Our target is a bacterial GNAT family N-acetyltransferase.

Target sequence: MFTRPAHLSDAAAIVEIYNREVTSGVATFDMVPRTVAEQTEWLRSHAGAFPCIVAVDGGAPDGGAPDDGAPDDGAPDDDPVSGWACLSRYRPRPAYSTSVEDSVYVHPDYQRRGVGDLLLGDLVAAGDNLGFHSVFARIAGEPGGDAAVSGEASIALHRKHGFELVGVEREVGRKFGRWLDVTLMQRLFVSGEQGGAAAQ

Starting minibinder: DPNEKSGDGLTDKEHLIKLLKNGIANEAAAIAQRKADAAAAKAAGEDDPESEGSKARRRKNGHDKYWYSYFKEQLQIVEAR

Computed backbone of the complex, before any changes:
């Protein structure tokens, strides 16, 4: 199991995972399933400094012997996509440009296999490497354990990756005839001005 | 400084370019560091290609090369806008 940047050819696998949440989950507030063509265009328009990654069920490509100089590009394109994740613009006004929002989706057959952990870890590392200052997560659910709610696993996953609770937007959405809360969580990248070189 | 905050009077395009240049520089530095570590391991007689240490270095190197190529491609796209 490894992650890589998403290719346009991943759109079918990505949309299959995403549409399950559209139709039967709360991880997205989208209500209409995407087509493969719409997901392809989303990937194209999402390009730039905002990573979109896939988790692939296979052996990580060999980068070659360290003294070879040339990468081995040999990730098989037909290995199953076990999940996907992205960083998105937090808000459009320029003063927000140091902040991003993450989204993480795991294929149902790969639940509880560490795929979400791998995706979020690599996604956050990419955001830090690019020089973002803060990453947010917006996690839908209903407090008190409605059977359709799956937000507790995502909250625990984000907490494991150094996110802290900011607050809860109560009844901010409605899906399947139910009110939904959004839990807002945040991780600050500590590499900033706090101690210079000592803040690695 | 790769930790310089965006929004310091930059346009959206200028900010994206800065982020991508940071990503490129950091991936290039990671690749260079792994090459140096491999040379040091070879000089110490510790370069068994079947060792777990050597396998782990090759996997990390493959990961960094993917991101390096991705960020360079994205930079060309953003600059052409």
């Amino acid at each position: 199991m490894f992650t890589r940047p998403a290719h346009l050819s991943d759109a079918a696998a990505i949309v299959e995972i995403y549409n399950r949440e559209v139709t039967s989950g709360v991880a997205t507030f989208d209500m209409v399933p995407r087509t493969v063509a719409e997901q392809t265009e989303w990937l194209r328009s999402h390009a730039g400094a905002f990573p979109c990654i896939v988790a692939v069920d296979g052996g990580a490509p060999d980068g070659g012997a360290p003294d070879d100089g040339a990468p081995d590009d040999g990730a098989p394109d037909d290995d199953p996509v076990s999940g996907w994740a992205c960083l998105s613009r937090y808000r459009p006004r320029p003063a927000y440009s140091t902040s991003v929002e993450d989204s993480v989706y795991v294929h149902p057959d790969y639940q509880r296999r560490g795929v979400g952990d791998l995706l979020l870890g690599d996604l956050v590392a990419a955001g830090d490497n690019l020089g973002f200052h803060s990453v947010f997560a917006r996690i839908a659910g209903e407090p008190g354990g409605d059977a359709a709610v799956s937000g507790e696993a995502s909250i625990a996953l984000h907490r494991k990756h150094g996110f802290e609770l900011v607050g809860v937007e109560r009844e901010v959405g409605r899906k399947f005839g139910r009110w939904l809360d959004v839990t807002l969580m945040q991780r600050l990248f500590v590499s900033g001005e706090q101690g210079g070189a000592a803040a690695q | 400084d790769p930790n310089e905050k965006s929004g310091d009077g930059l346009t959206d395009k200028e900010h994206l370019i800065k982020l991508l240049k940071n990503g490129i520089a950091n991936e290039a530095a990671a690749i260079a560091q792994r090459k140096a570590d491999a040379a040091a391991a070879k000089a110490a007689g510790e370069d068994d290609p079947e060792s777990e240490g050597s396998k782990a270095r090759r996997r990390k190197n493959g990961h960094d090369k993917y991101w390096y190529s991705y960020f360079k491609e994205q930079l060309q796209i953003v600059e052409a806008r």

Every structure and every change in binding here was predicted by computation, not measured.

The N3I, L20D, A38L variant was built from the starting sequence, our initial working design, and was predicted to be a far weaker binder. The binder's Leu20 had rested against target Gly48 and Ala49, and its Ala38 against target Pro66, while its Asn3 had no lasting partner. The variant could not be placed reliably on the target. Burying a charge at position 20 was a plausible cause, but that mutation was not tested alone.

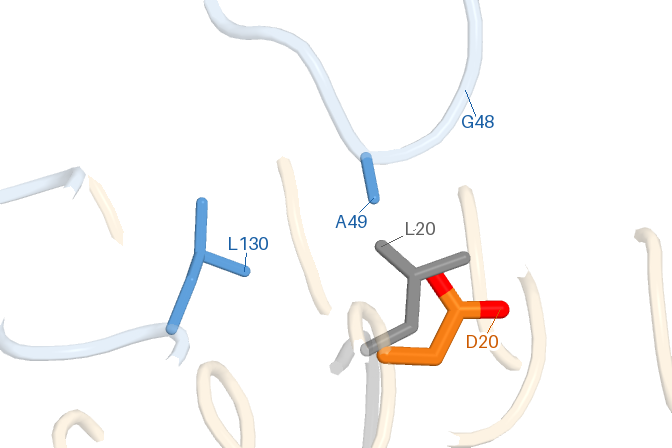
L20D, overlaid on the earlier pose near target Gly48, Ala49 and Leu130, with the old side chain gray, the new one orange and target residues blue. Each close-up shows one of several predicted models, with close polar atoms joined by dashes; a bond that most other predictions lack is treated as absent in the text.

All told, the H15F variant was predicted to bind far more weakly than the working design. The binder's His15 had leaned on target Ser97, and with phenylalanine no convincing complex emerged. Both side chains are flat rings, so we might infer that this spot needed histidine's polarity or smaller size.

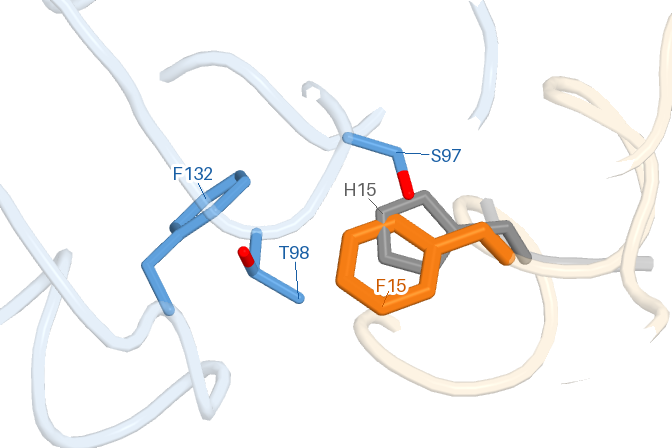
H15F, overlaid on the earlier pose near target Ser97, Thr98 and Phe132.

As a variant of the working design, L16Q was a far stronger predicted binder, and it was carried forward. Leu16, on the binder's first helix, had touched target Phe50. Glutamine kept that contact, reached target Ala49 and hydrogen-bonded to its backbone, which leucine's side chain cannot do. The binder's Ile77 and Arg81 also engaged target Ala47, suggesting that the amide helped seat this whole target loop.

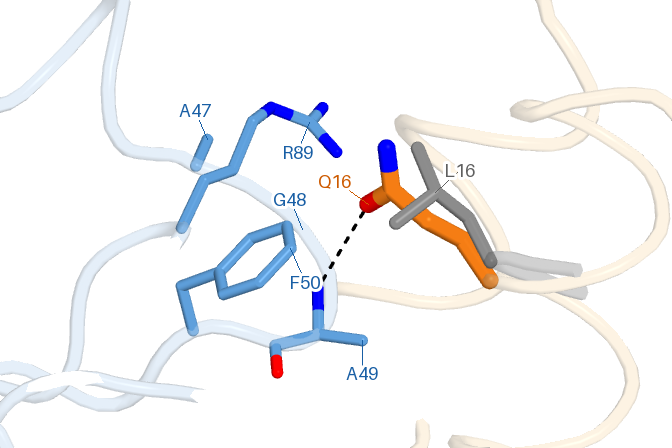
L16Q beside target Ala47, Gly48, Ala49 and Phe50.

Set against the working design, R59P, H63F, I77M came out worse in the prediction. On the binder's second helix, Pro59 lost arginine's light touch on target Ala60, Phe63 met target Asp122 as histidine had, and Met77 only grazed target Ala47, where isoleucine had packed. Contacts with target Asp62, Gly63 and Pro66 also disappeared. Proline may have disturbed the helix, though its share of the loss was not isolated.

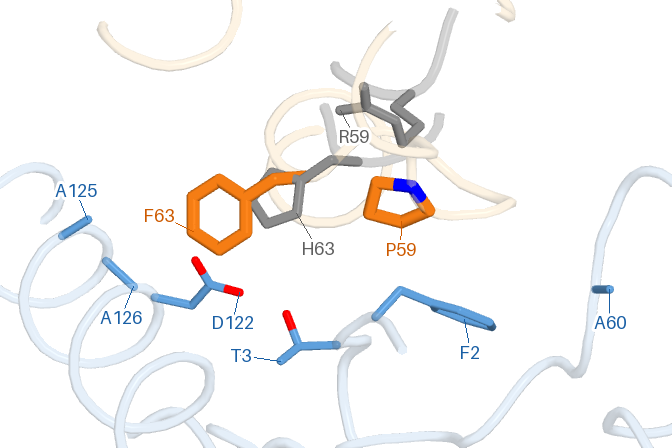
H63F and R59P with target Phe2, Ala60 and Asp122.

Next came L20V, G23H, F71H. This binder was computed to bind far more weakly than the working design. The binder's Leu20 had covered target Gly48 and Ala49, its Gly23 had brushed target Asn129 and Leu130, and its Phe71 had lain against that same leucine. No dependable arrangement remained to inspect. Histidine perhaps needed room that only glycine left, but either companion mutation could also have hurt.

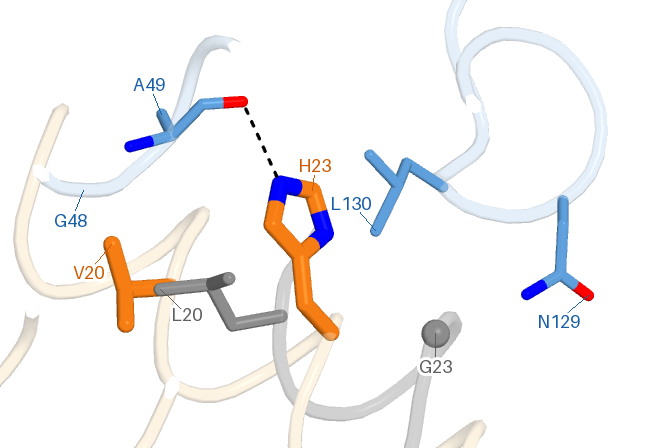
L20V and G23H with target Gly48, Ala49, Asn129 and Leu130.

In the model, N26K, N61F, Y66R appeared to leave the binder better at binding, and this became the working design. Lys26 stayed against target Asn129 but gave up a hydrogen bond to its backbone. Phe61 traded a hydrogen bond to target Gly63 for packing across Gly63, Ala65 and Pro66. Arg66 only skimmed the target, whereas tyrosine had engaged its Pro61, Pro71 and Asp73. The new ring's nonpolar contact may have outweighed those losses, but the credit belonged to the group.

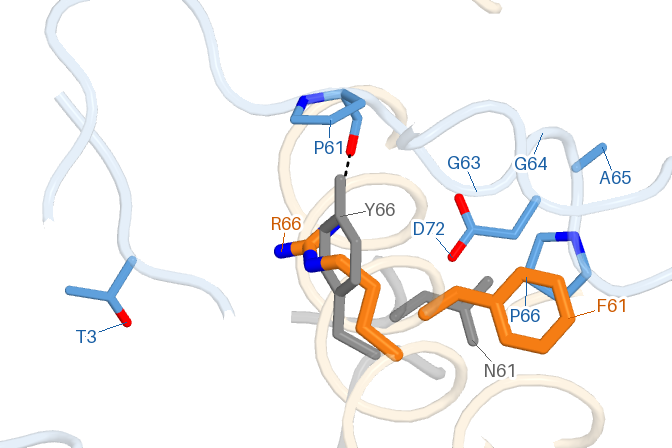
Y66R and N61F among target Thr3, Pro61, Gly63, Pro66 and Asp72.

The D12W, H15T, Y70M variant was built from that design and was the weaker predicted binder. Trp12 spread over target Arg89, Pro92, Arg93, Pro94 and Ser97, but sacrificed aspartate's salt bridge to Arg89. The binder's Thr15 and Met70 kept their predecessors' partners, while contacts with target Ala47 and Leu130 were lost elsewhere. One reading is that broader packing could not replace a charge pair.

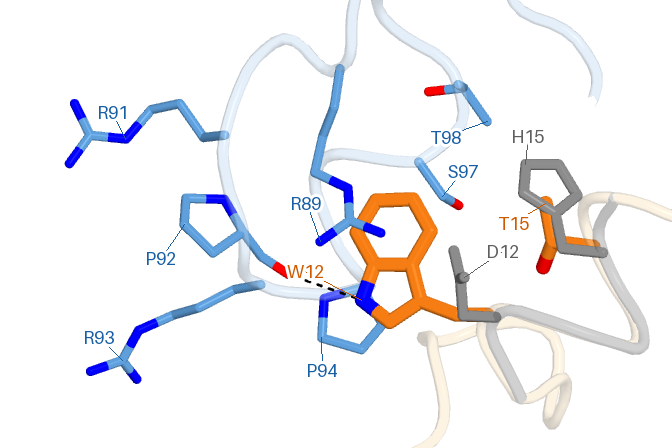
D12W and H15T near target Arg89, Pro92, Pro94 and Ser97.

Taken together, N22W and R66Y weakened predicted binding. Trp22 still lay against target Leu130 but lacked asparagine's hydrogen bond to its backbone, and the binder's Leu19 lost touch with that residue. Tyr66, like the arginine it replaced, made only glancing contacts. The binder's N-terminal loop also exchanged target Pro94 for Thr98 and Gly131. A poorer fit around target Leu130 was one possible explanation.

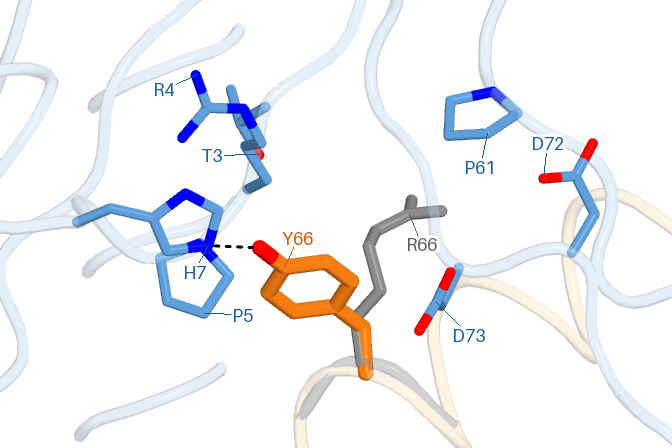
R66Y near target Thr3, Pro5, Asp72 and Asp73.

As a variant of the working design, S6N, W67Y was a stronger binder in the prediction, and both mutations were kept. Asn6, in the binder's N-terminal loop, retained serine's contact with target Pro94 and added a hydrogen bond to target Ser97. Tyr67 gave up tryptophan's contact with target Pro51, held on to Ile53 and Ala126, and hydrogen-bonded to target Thr3. The binder's Asn22 switched its hydrogen bond to the backbone of target Asn129, which the binder's Gly23 backbone now bonded to as well. Either mutation might have helped by adding polar contact while preserving most of the packing.

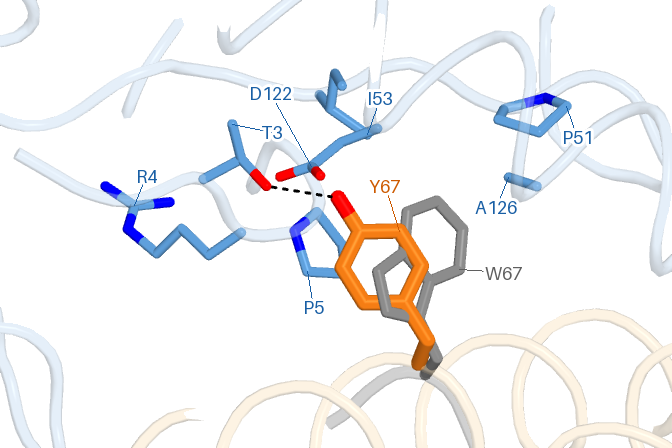
W67Y among target Thr3, Pro51, Ile53 and Ala126.

Compared with this working design, F71P was predicted to be far worse. The binder's Phe71 had pressed against target Leu130, whereas proline found no stable partner. The backbone bond between binder Gly23 and target Asn129 vanished, as did the contact of binder Tyr67 with target Ala126. Proline probably both removed hydrophobic surface and strained the helix.

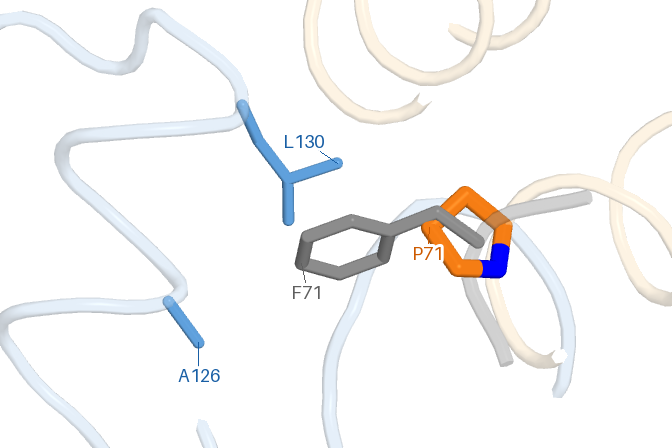
F71P beside target Ala126 and Leu130.

Then came R59H, K65F. This binder was expected to bind about as strongly as the working design, which stayed in place. His59 only brushed target Ala60, where arginine had packed. Phe65 replaced lysine's hydrogen bonds to the backbone of target Gly63 and Ala70 with packing against Ala70 and Pro71. Gains and losses seemed to cancel.

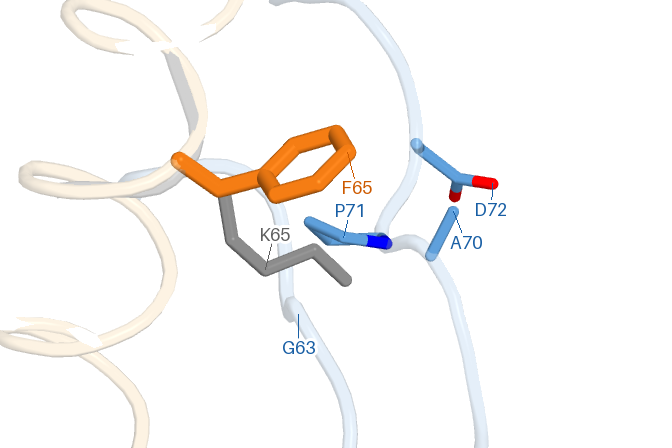
K65F beside target Gly63, Ala70, Pro71 and Asp72.

In the model, A38V, F61W, Y70A left binding no better or worse, and was not adopted. Val38 lost alanine's contact with target Pro66. Trp61 packed much as phenylalanine had and added hydrogen bonds to the backbone of target Gly63 and Gly64. Ala70 still touched target Pro5 but lost tyrosine's hold on Pro51 and Cys52. Either these changes offset one another, or none mattered much.

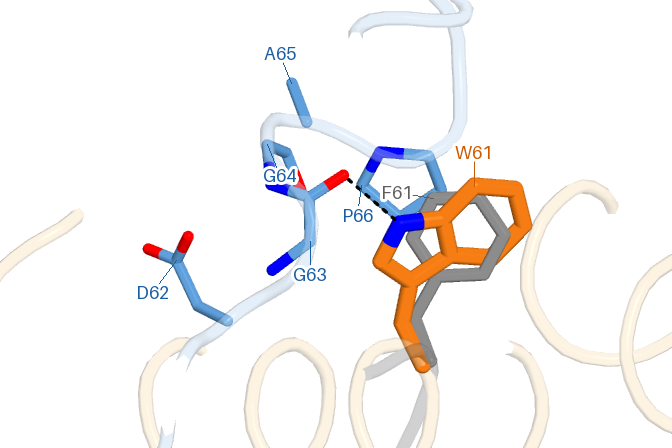
F61W along target Gly63, Gly64 and Pro66.

The L19S, K35E, H63E variant, built from the same working design, was the weaker predicted binder. The binder's Leu19 had nestled among target Ala49, Leu130, Gly131 and Phe132, and serine reached only Leu130. Glu35 met target Pro66 as lysine had, but Glu63 put a negative charge beside target Asp122, where histidine had rested. Lost hydrophobic packing and charge repulsion were both plausible causes.

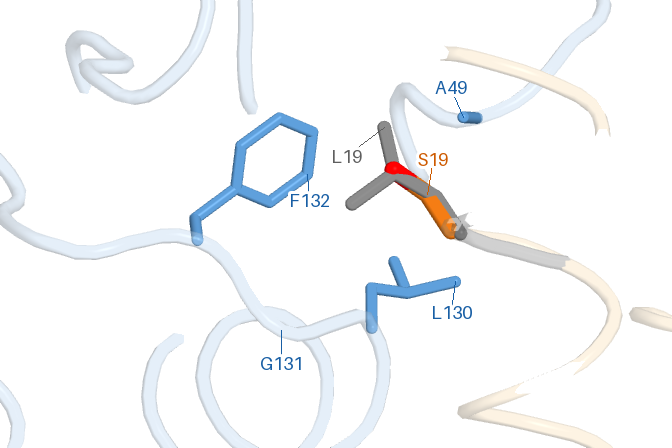
L19S among target Ala49, Leu130, Gly131 and Phe132.

All told, the R58K, Q74A variant was predicted to bind about the same, and was set aside. Lys58 stayed against target Asp62 without arginine's salt bridge, and Ala74 stayed against target Gly48 without glutamine's hydrogen bond. Those polar links apparently added little, perhaps because water competed for them.

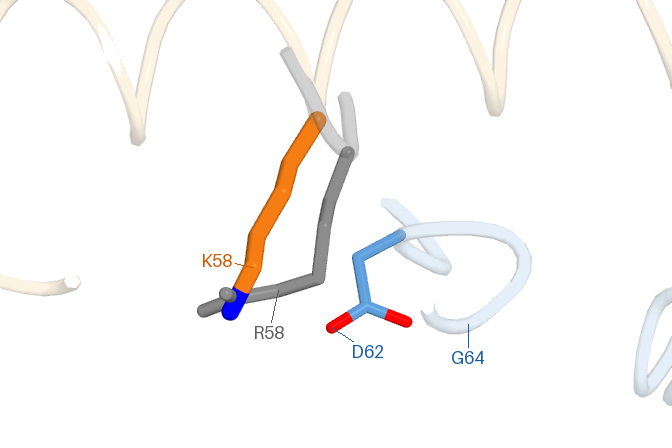
R58K near target Asp62 and Gly64.

As a variant of the working design, E4L was about equally effective in the prediction, and was not kept. Leucine sat against target Pro94 just as glutamate had, and the binder's Phe61 picked up target Ala65. The charge at binder position 4 seemed unimportant.

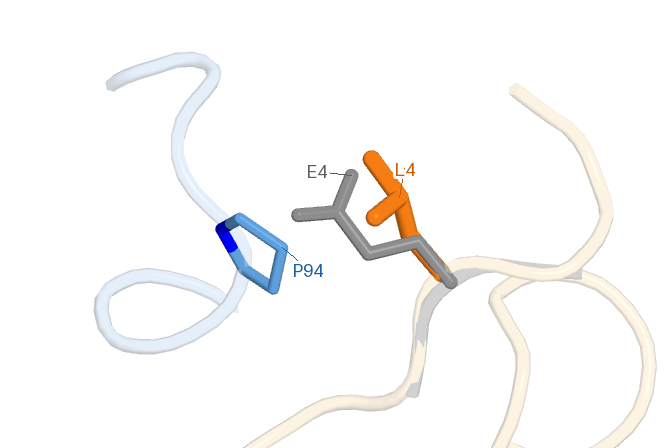
E4L beside target Pro94.

The best design overall therefore carried S6N, L16Q, N26K, N61F, Y66R and W67Y. Its interface was modelled with confidence, and it was predicted to bind far better than the start.

Final sequence: DPNEKNGDGLTDKEHQIKLLKNGIAKEAAAIAQRKADAAAAKAAGEDDPESEGSKARRRKFGHDKRYYSYFKEQLQIVEAR

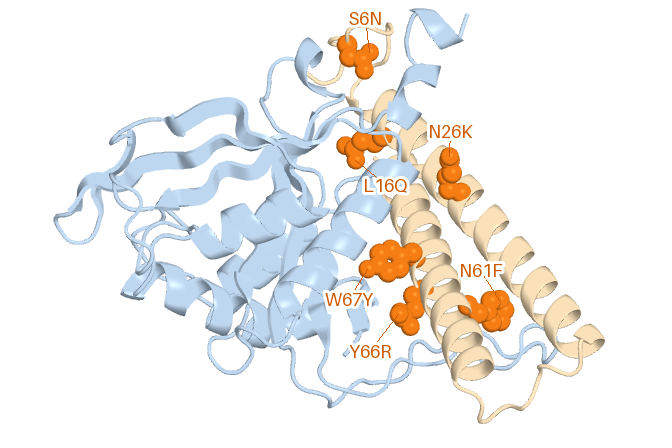
The final complex, with the target pale blue, the binder pale orange and the side chains that differ from the start as orange spheres.

So what did this target want from a binder? The clearest lessons came from single mutations. The predictions favored glutamine at binder position 16, bonding to the backbone of target Ala49, histidine over phenylalanine at 15 beside target Ser97, and phenylalanine over proline at 71 against target Leu130.

Grouped mutations gave softer evidence. They favored leucines at binder positions 19 and 20 for the nonpolar surface around target Ala49, asparagine at 22 and a tiny glycine at 23 beside target Asn129, and an acid at 12 facing target Arg89. Gains also came with an aromatic ring at 61, introduced alongside Lys26 and Arg66, and with side chains at 6 and 67 that could both pack and hydrogen-bond. Binder positions 4, 58, 65 and 74 appeared more forgiving.

The predictions argued against proline in the second helix, polar replacements for leucines 19 and 20, bulk at position 23, and a negative charge next to target Asp122.